Substitutions in a minibinder against an MPN domain

The target is an MPN domain-containing protein from Cyanobacteriota.

Target sequence: MLSLTPSQIEQLITQAQTCYPEECCGLLLGHNKTVREIWPTENTWTLEFSQGMPELLPPNPQAQSRHDRFAIAPTAILKAQKYARTQDLAIIGIYHSHPDHPAIPSEYDRVIAWDIYSYLILSVENQQVTTYRSWQLDGDRQFQEEPIQINS

Starting binder sequence: GKSSKDRIAFVIMNLLVVIELKGKGYIVTVYDALTGEEIVELSLNEKGELKLVPDDPESRENYDFYIQYLFGPPDEESKKKFAAIVFKVAQRLR

Predicted complex (target, then binder):
């Protein structure tokens, strides 16, 4: 069960609606499935990402833009990890939005996912968040829905 | 990836890895491919062993981070996997 405050959910909703029609993304900092801080990041996905060693990266022939893909720069993640440690927190999750699509992980989301994180997805339809759901990989690397609790 | 007579590079999961000849071995530099920032520098010897340059707490943290980023646990097995990948690519310079 992933736990957030109303203020934290409102922050995520605002970012997702502001970034529409592009995917927003960022990190969830906390411990024991309790989110303490939201760490927004720039969506830095580019088509140049497709070059490299294909045996180490899944092919993505359908990816066209930040409207249906997201990327968090490795140095943005590293900065968040260093900050979290100074606050006795950890990165516990990643969030991103799905413009005009359900809050359900795509095959791309599954392939790039890390099994130690919660994946919070916000569906944004016509510039409004309509739903948000959290997911975590099981032992077979298949996403299973994780309940969300909103606490004061 | 790109190559020349004394350097080769590849991209993996938004990391740019640049390998350059140096003596009997290589210099390996890992960059954030999206921002261009250097994350870590390593030396790779002719036996395929990686070492941090410099080997200090910050460099160890940066190295452990991107091993975790690529492979999950920043353990010896994951570090050996990275070293093997880099060494395989590096040998194309020879």

All structures and outcomes here were computed by a predictive model, and none was measured in an assay.

The first mutant put glutamine in place of Glu61 and lysine in place of Phe65. Our model estimated that this greatly diminished binding relative to the parent, the best design so far. No reliable complex emerged. In the parent's helix, Glu61 formed a salt bridge with target Arg85, and Phe65 lay against target Pro74, Ile77 and Leu78. Losing the acid or putting a charge on that hydrophobic patch could each have been costly.

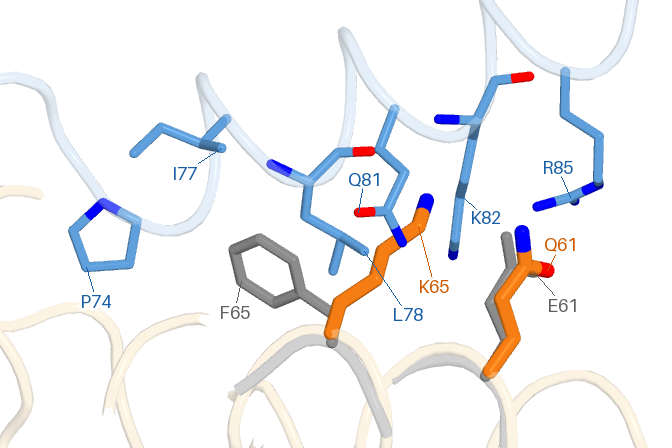
Lys65 and Gln61 on the parent's pose near target Leu78 and Arg85, with old side chains gray, new ones orange and target residues blue. Throughout, dashed lines are the polar contacts of just the one model drawn; the text follows the consensus of the predictions, so the two can differ.

With arginine in place of Met13 and leucine in place of Asn14, the binder was predicted to bind more strongly. Met13 had only grazed target Trp114, whereas Arg13 packed against target Ile112 and hydrogen-bonded to its backbone. Leu14 kept the contact with target Pro74 and added Phe49, a suitable neighbor for a nonpolar side chain. Either substitution may have helped, and this mutant became the parent.

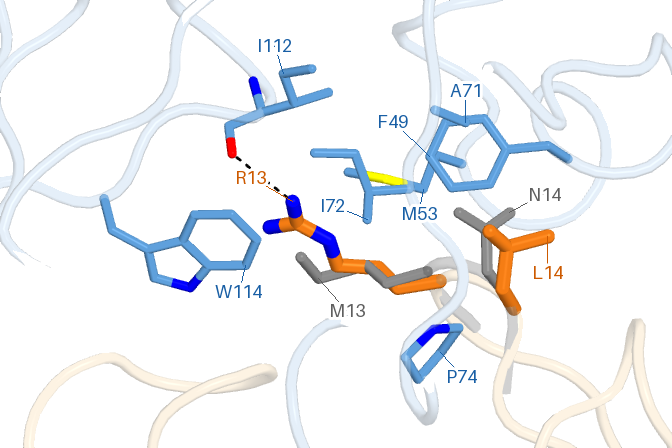
Arg13 and Leu14 with target Phe49, Pro74, Ile112 and Trp114.

Next came alanine in place of Glu58 and glutamate in place of Tyr69. From what the model said, the pair likely weakened binding severely. The mutant could not be placed with confidence. Glu58 had paired with target Lys82, while Tyr69 had rested on target Pro74, Ile77 and Trp114. Alanine cannot make a salt bridge, and glutamate is a poor stand-in for a ring on nonpolar surface.

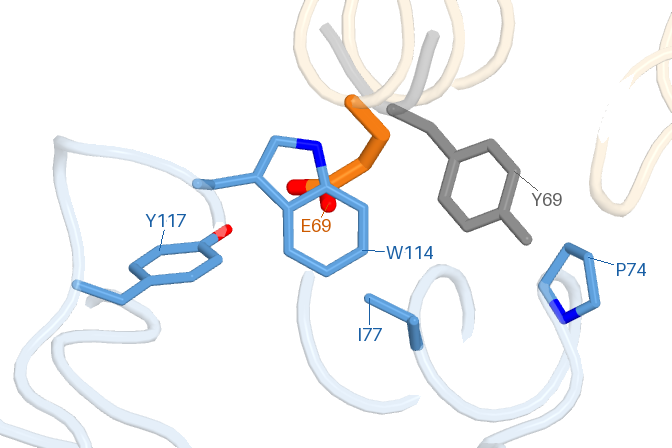
Glu69 on the parent's pose, near target Pro74, Ile77 and Trp114.

For valine in place of Leu34 and leucine in place of Phe65, our model estimated diminished binding. Loop residue 34 traded target Ala73 for Thr44. Leu65 still touched target Ile77 and Leu78 but missed Pro74, and the binder's Glu61 and Asn62 lost contacts with target Lys82. Hydrophobic character alone was apparently insufficient, and the reach of the larger side chains may have mattered.

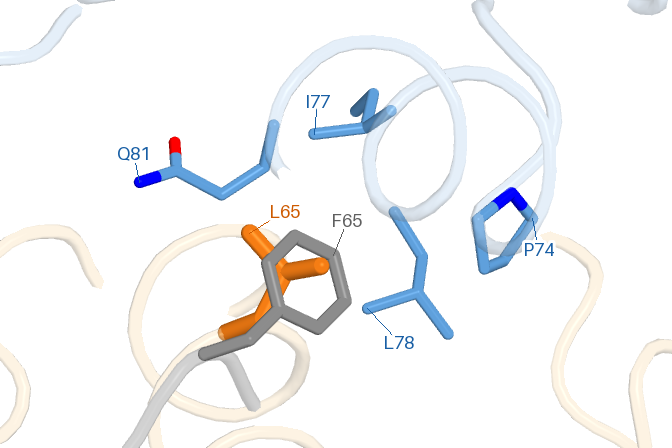
Leu65 with target Pro74, Ile77 and Leu78.

After tryptophan went in place of Glu61 and histidine in place of Gln68, the binder was expected to bind much more weakly. Its position on the target was uncertain. Tryptophan could not reproduce the salt bridge to target Arg85, and histidine may have disturbed the hydrogen bonds that residue 68 had made with target Trp114 and Tyr117.

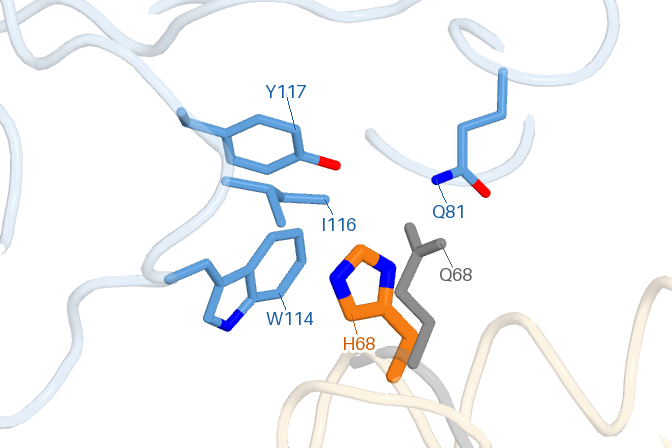
His68 with target Gln81, Trp114 and Tyr117.

Another mutant carried glutamate in place of Asp32 and aspartate in place of Glu61. According to the model, these likely reduced binding sharply. No trustworthy pose was found. Asp32, on a strand, had packed against target Pro74 and Thr75 and hydrogen-bonded to Thr75, including its backbone. Both substitutions preserved charge while changing length by one carbon, suggesting that at least one acid needed precise placement.

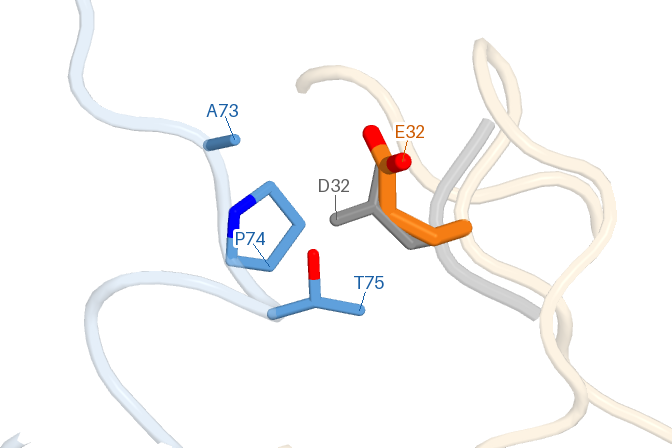
Glu32 with target Ala73, Pro74 and Thr75.

With alanine in place of Leu14 and tyrosine in place of Phe65, our model estimated a large loss of binding. It gave no dependable complex. Alanine offered little to replace leucine's packing against target Phe49 and Pro74, while tyrosine brought a hydroxyl to the nonpolar patch under residue 65. Either could have been responsible.

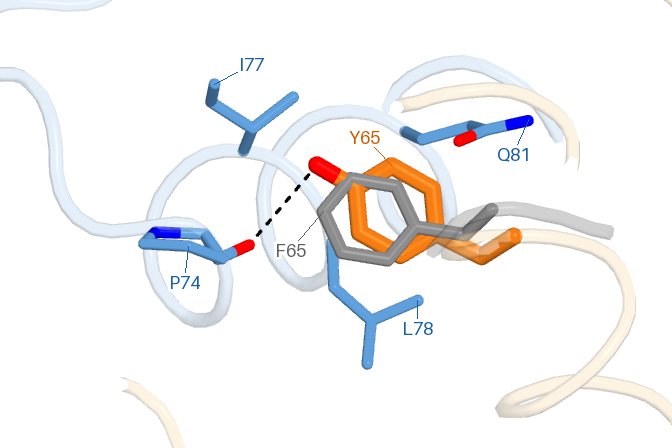
Tyr65 with target Pro74, Ile77 and Leu78.

Following the introduction of alanine in place of Val11 and glutamate in place of Ser43, the binder was predicted to bind more strongly. Neither strand position touched the target steadily, before or after, so their contacts did not explain the gain. The binder shifted: its Ser4 hydrogen-bonded to target Arg141, its Asp6 approached the like-charged target Glu55, and its Arg13 and Tyr69 gave up some contacts. This mutant became the parent.

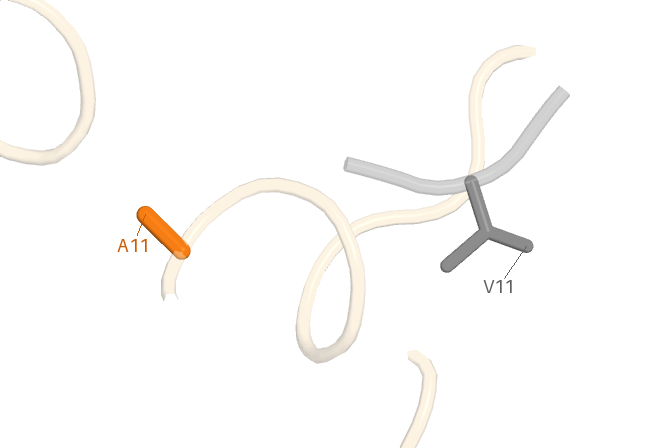
Ala11, with the old binder laid onto the new pose and no target residue close enough to draw.

The model's verdict on tyrosine in place of both Glu61 and Gln68 was that binding likely fell steeply. Tyr61 packed against target Leu78, Lys82 and Arg85 and hydrogen-bonded to Gln81, but the salt bridge was gone. Tyr68 exchanged a hydrogen bond to target Gln81 for packing against Trp114 and Ile116, and the binder moved. The added aromatic packing seemingly could not repay the lost polar interactions.

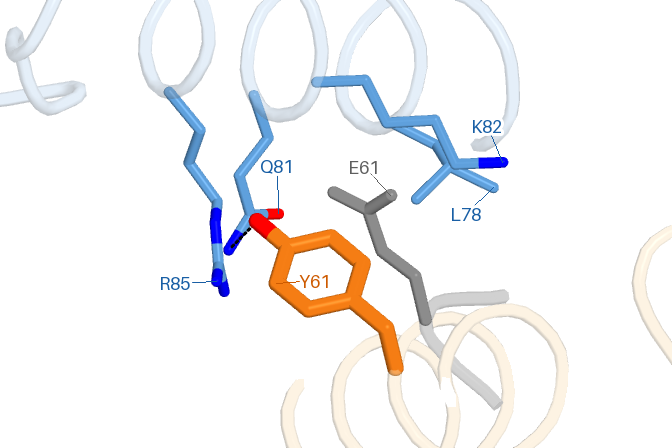
Tyr61 with target Leu78, Gln81, Lys82 and Arg85.

Aspartate in place of Gly1 and glutamine in place of Glu37 were estimated by our model to diminish binding. Gln37 kept the hydrogen bond to target Thr75 but, being neutral, lost the salt bridge to target Lys79. Asp1 made no lasting contact, and the binder's nearby Ser4 let go of target Arg141. The missing charge pair was a plausible cause, though the altered terminus may have contributed.

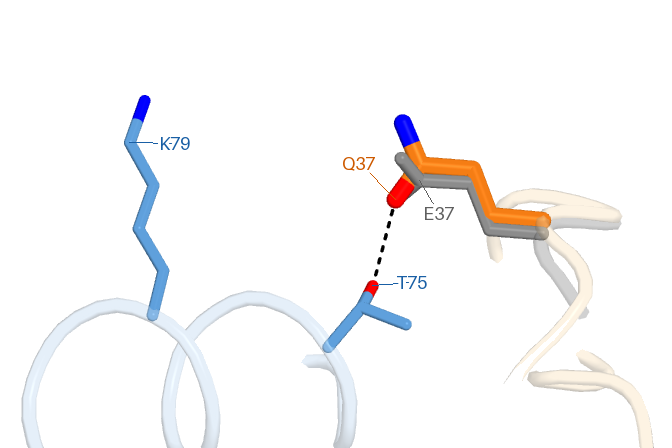
Gln37 with target Thr75 and Lys79.

Given leucine in place of Glu61 and tyrosine in place of Phe65, the binder was expected to bind far more weakly. Leu61 touched target Arg85 but could not pair with its charge. In a shifted pose, Tyr65 left target Pro74 and Ile77 and lay against Leu78, Gln81 and Lys82, perhaps because its hydroxyl preferred more polar surroundings.

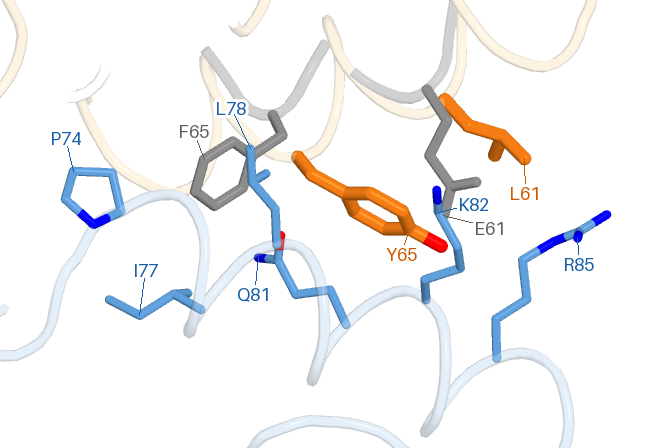
Tyr65 and Leu61 with target Pro74, Leu78, Gln81 and Arg85.

Then came valine in place of Phe10 and glutamine in place of Arg13. From what the model said, these likely cut binding substantially. In this parent, Phe10 lay against target Leu56 and Ile112, while Arg13 packed against target Phe49 and Met53 and hydrogen-bonded to the backbone of Gln51. Both replacements were smaller and made little contact as the binder shifted, suggesting that they lacked the reach.

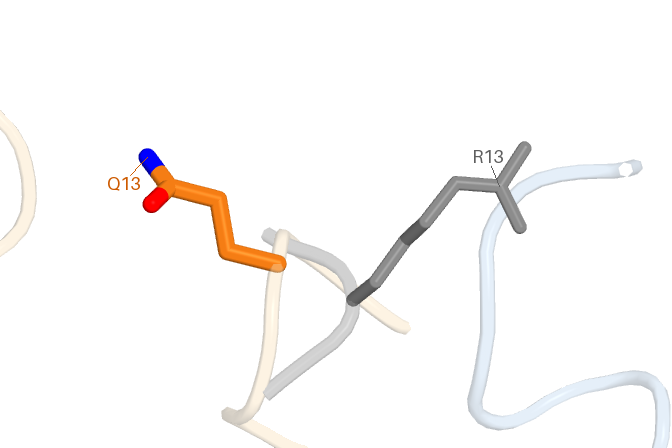
Gln13, with the old binder laid onto the new pose and no target residue near enough to show.

For isoleucine in place of Ala9 and valine in place of Ala33, our model estimated much weaker binding. Val33 gained a contact with target Phe49, but Ile9 lost the one alanine had made with target Met53, and the pose changed. The bulkier, branched side chains may have fitted poorly, although the contacts did not explain so large a drop.

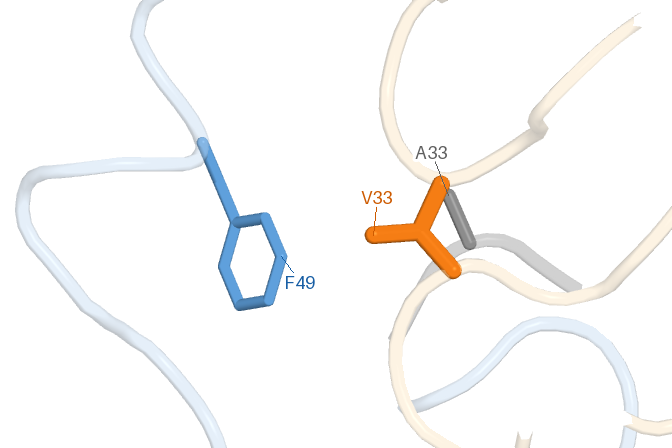
Val33 with target Phe49.

With arginine in place of Asp32 and tryptophan in place of Gln68, the binder was predicted to bind much more weakly. The model could not settle on a credible arrangement. A long, positive side chain was unlikely to mimic a short acid's hydrogen bonds to target Thr75, and tryptophan removed the amide from a position that had hydrogen-bonded to target Gln81.

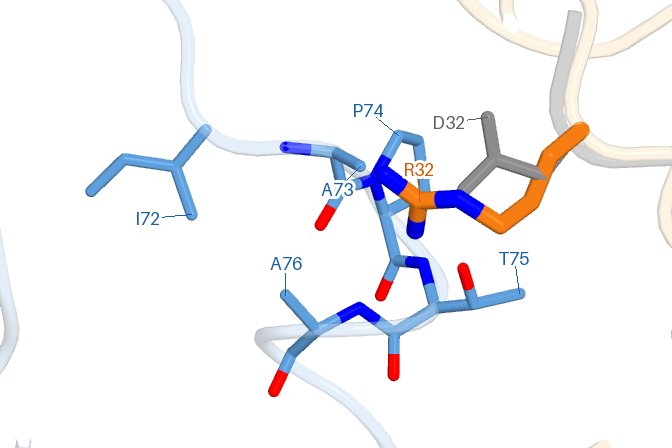
Arg32 on the parent's pose, near target Ala73, Pro74 and Thr75.

From what the model said, tyrosine in place of Leu14 and valine in place of Tyr66 likely enhanced binding. Leu14 had touched only target Pro74 in this parent. Tyr14 added packing against target Ala71 and a hydrogen bond to target Tyr108, a setting suited to a ring with a polar tip. Residue 66 had no steady contact in either form, making Tyr14 the likelier, though unproven, cause. As the binder shifted, its Arg13 regained the backbone of target Ile112, and its contacts with target Arg141 and Glu55 disappeared. Both substitutions were kept.

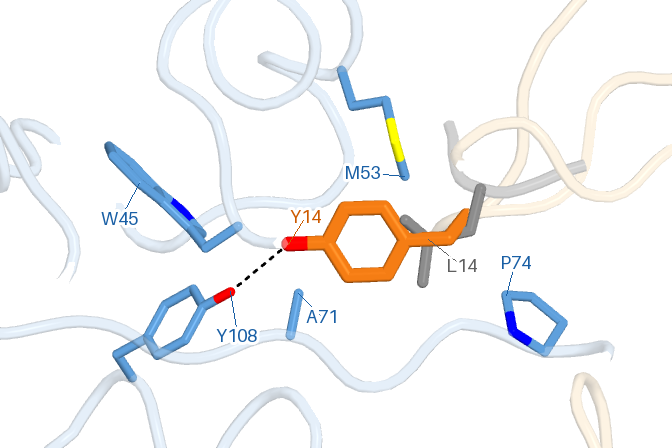
Tyr14 with target Ala71, Pro74 and Tyr108.

That mutant was the best overall, with a confidently modelled interface and far stronger predicted binding than the start. It carried Ala11, Arg13, Tyr14, Glu43 and Val66.

Final binder sequence: GKSSKDRIAFAIRYLLVVIELKGKGYIVTVYDALTGEEIVELELNEKGELKLVPDDPESRENYDFVIQYLFGPPDEESKKKFAAIVFKVAQRLR

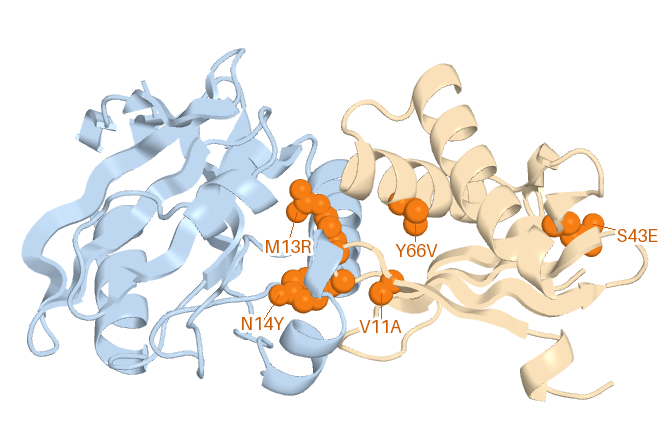
The whole final complex, with the target pale blue, the binder pale orange and side chains differing from the start as orange spheres.

The predictions favored a hydrophobic core with well-placed polar groups around it, although paired substitutions left each position's contribution uncertain. The binder's Phe65 and Tyr69 covered target Pro74 and Ile77, extending to Leu78 and Trp114 respectively. In the binder's loop, a long arginine at 13 reached the backbone of target Ile112, and tyrosine at 14 combined packing on target Pro74 with a hydrogen bond to Tyr108.

On the polar side, the predictions favored a short acid at binder position 32 and glutamate at 37 for target Thr75, glutamates at 58 and 61 for target Lys82 and Arg85, and glutamine at 68 for target Gln81. They argued against removing or resizing those acids, putting charges on the hydrophobic patch, replacing Phe65 even with leucine or tyrosine, shortening residues 10, 13, 14 and 34, or adding bulk at 9, 33 and 68.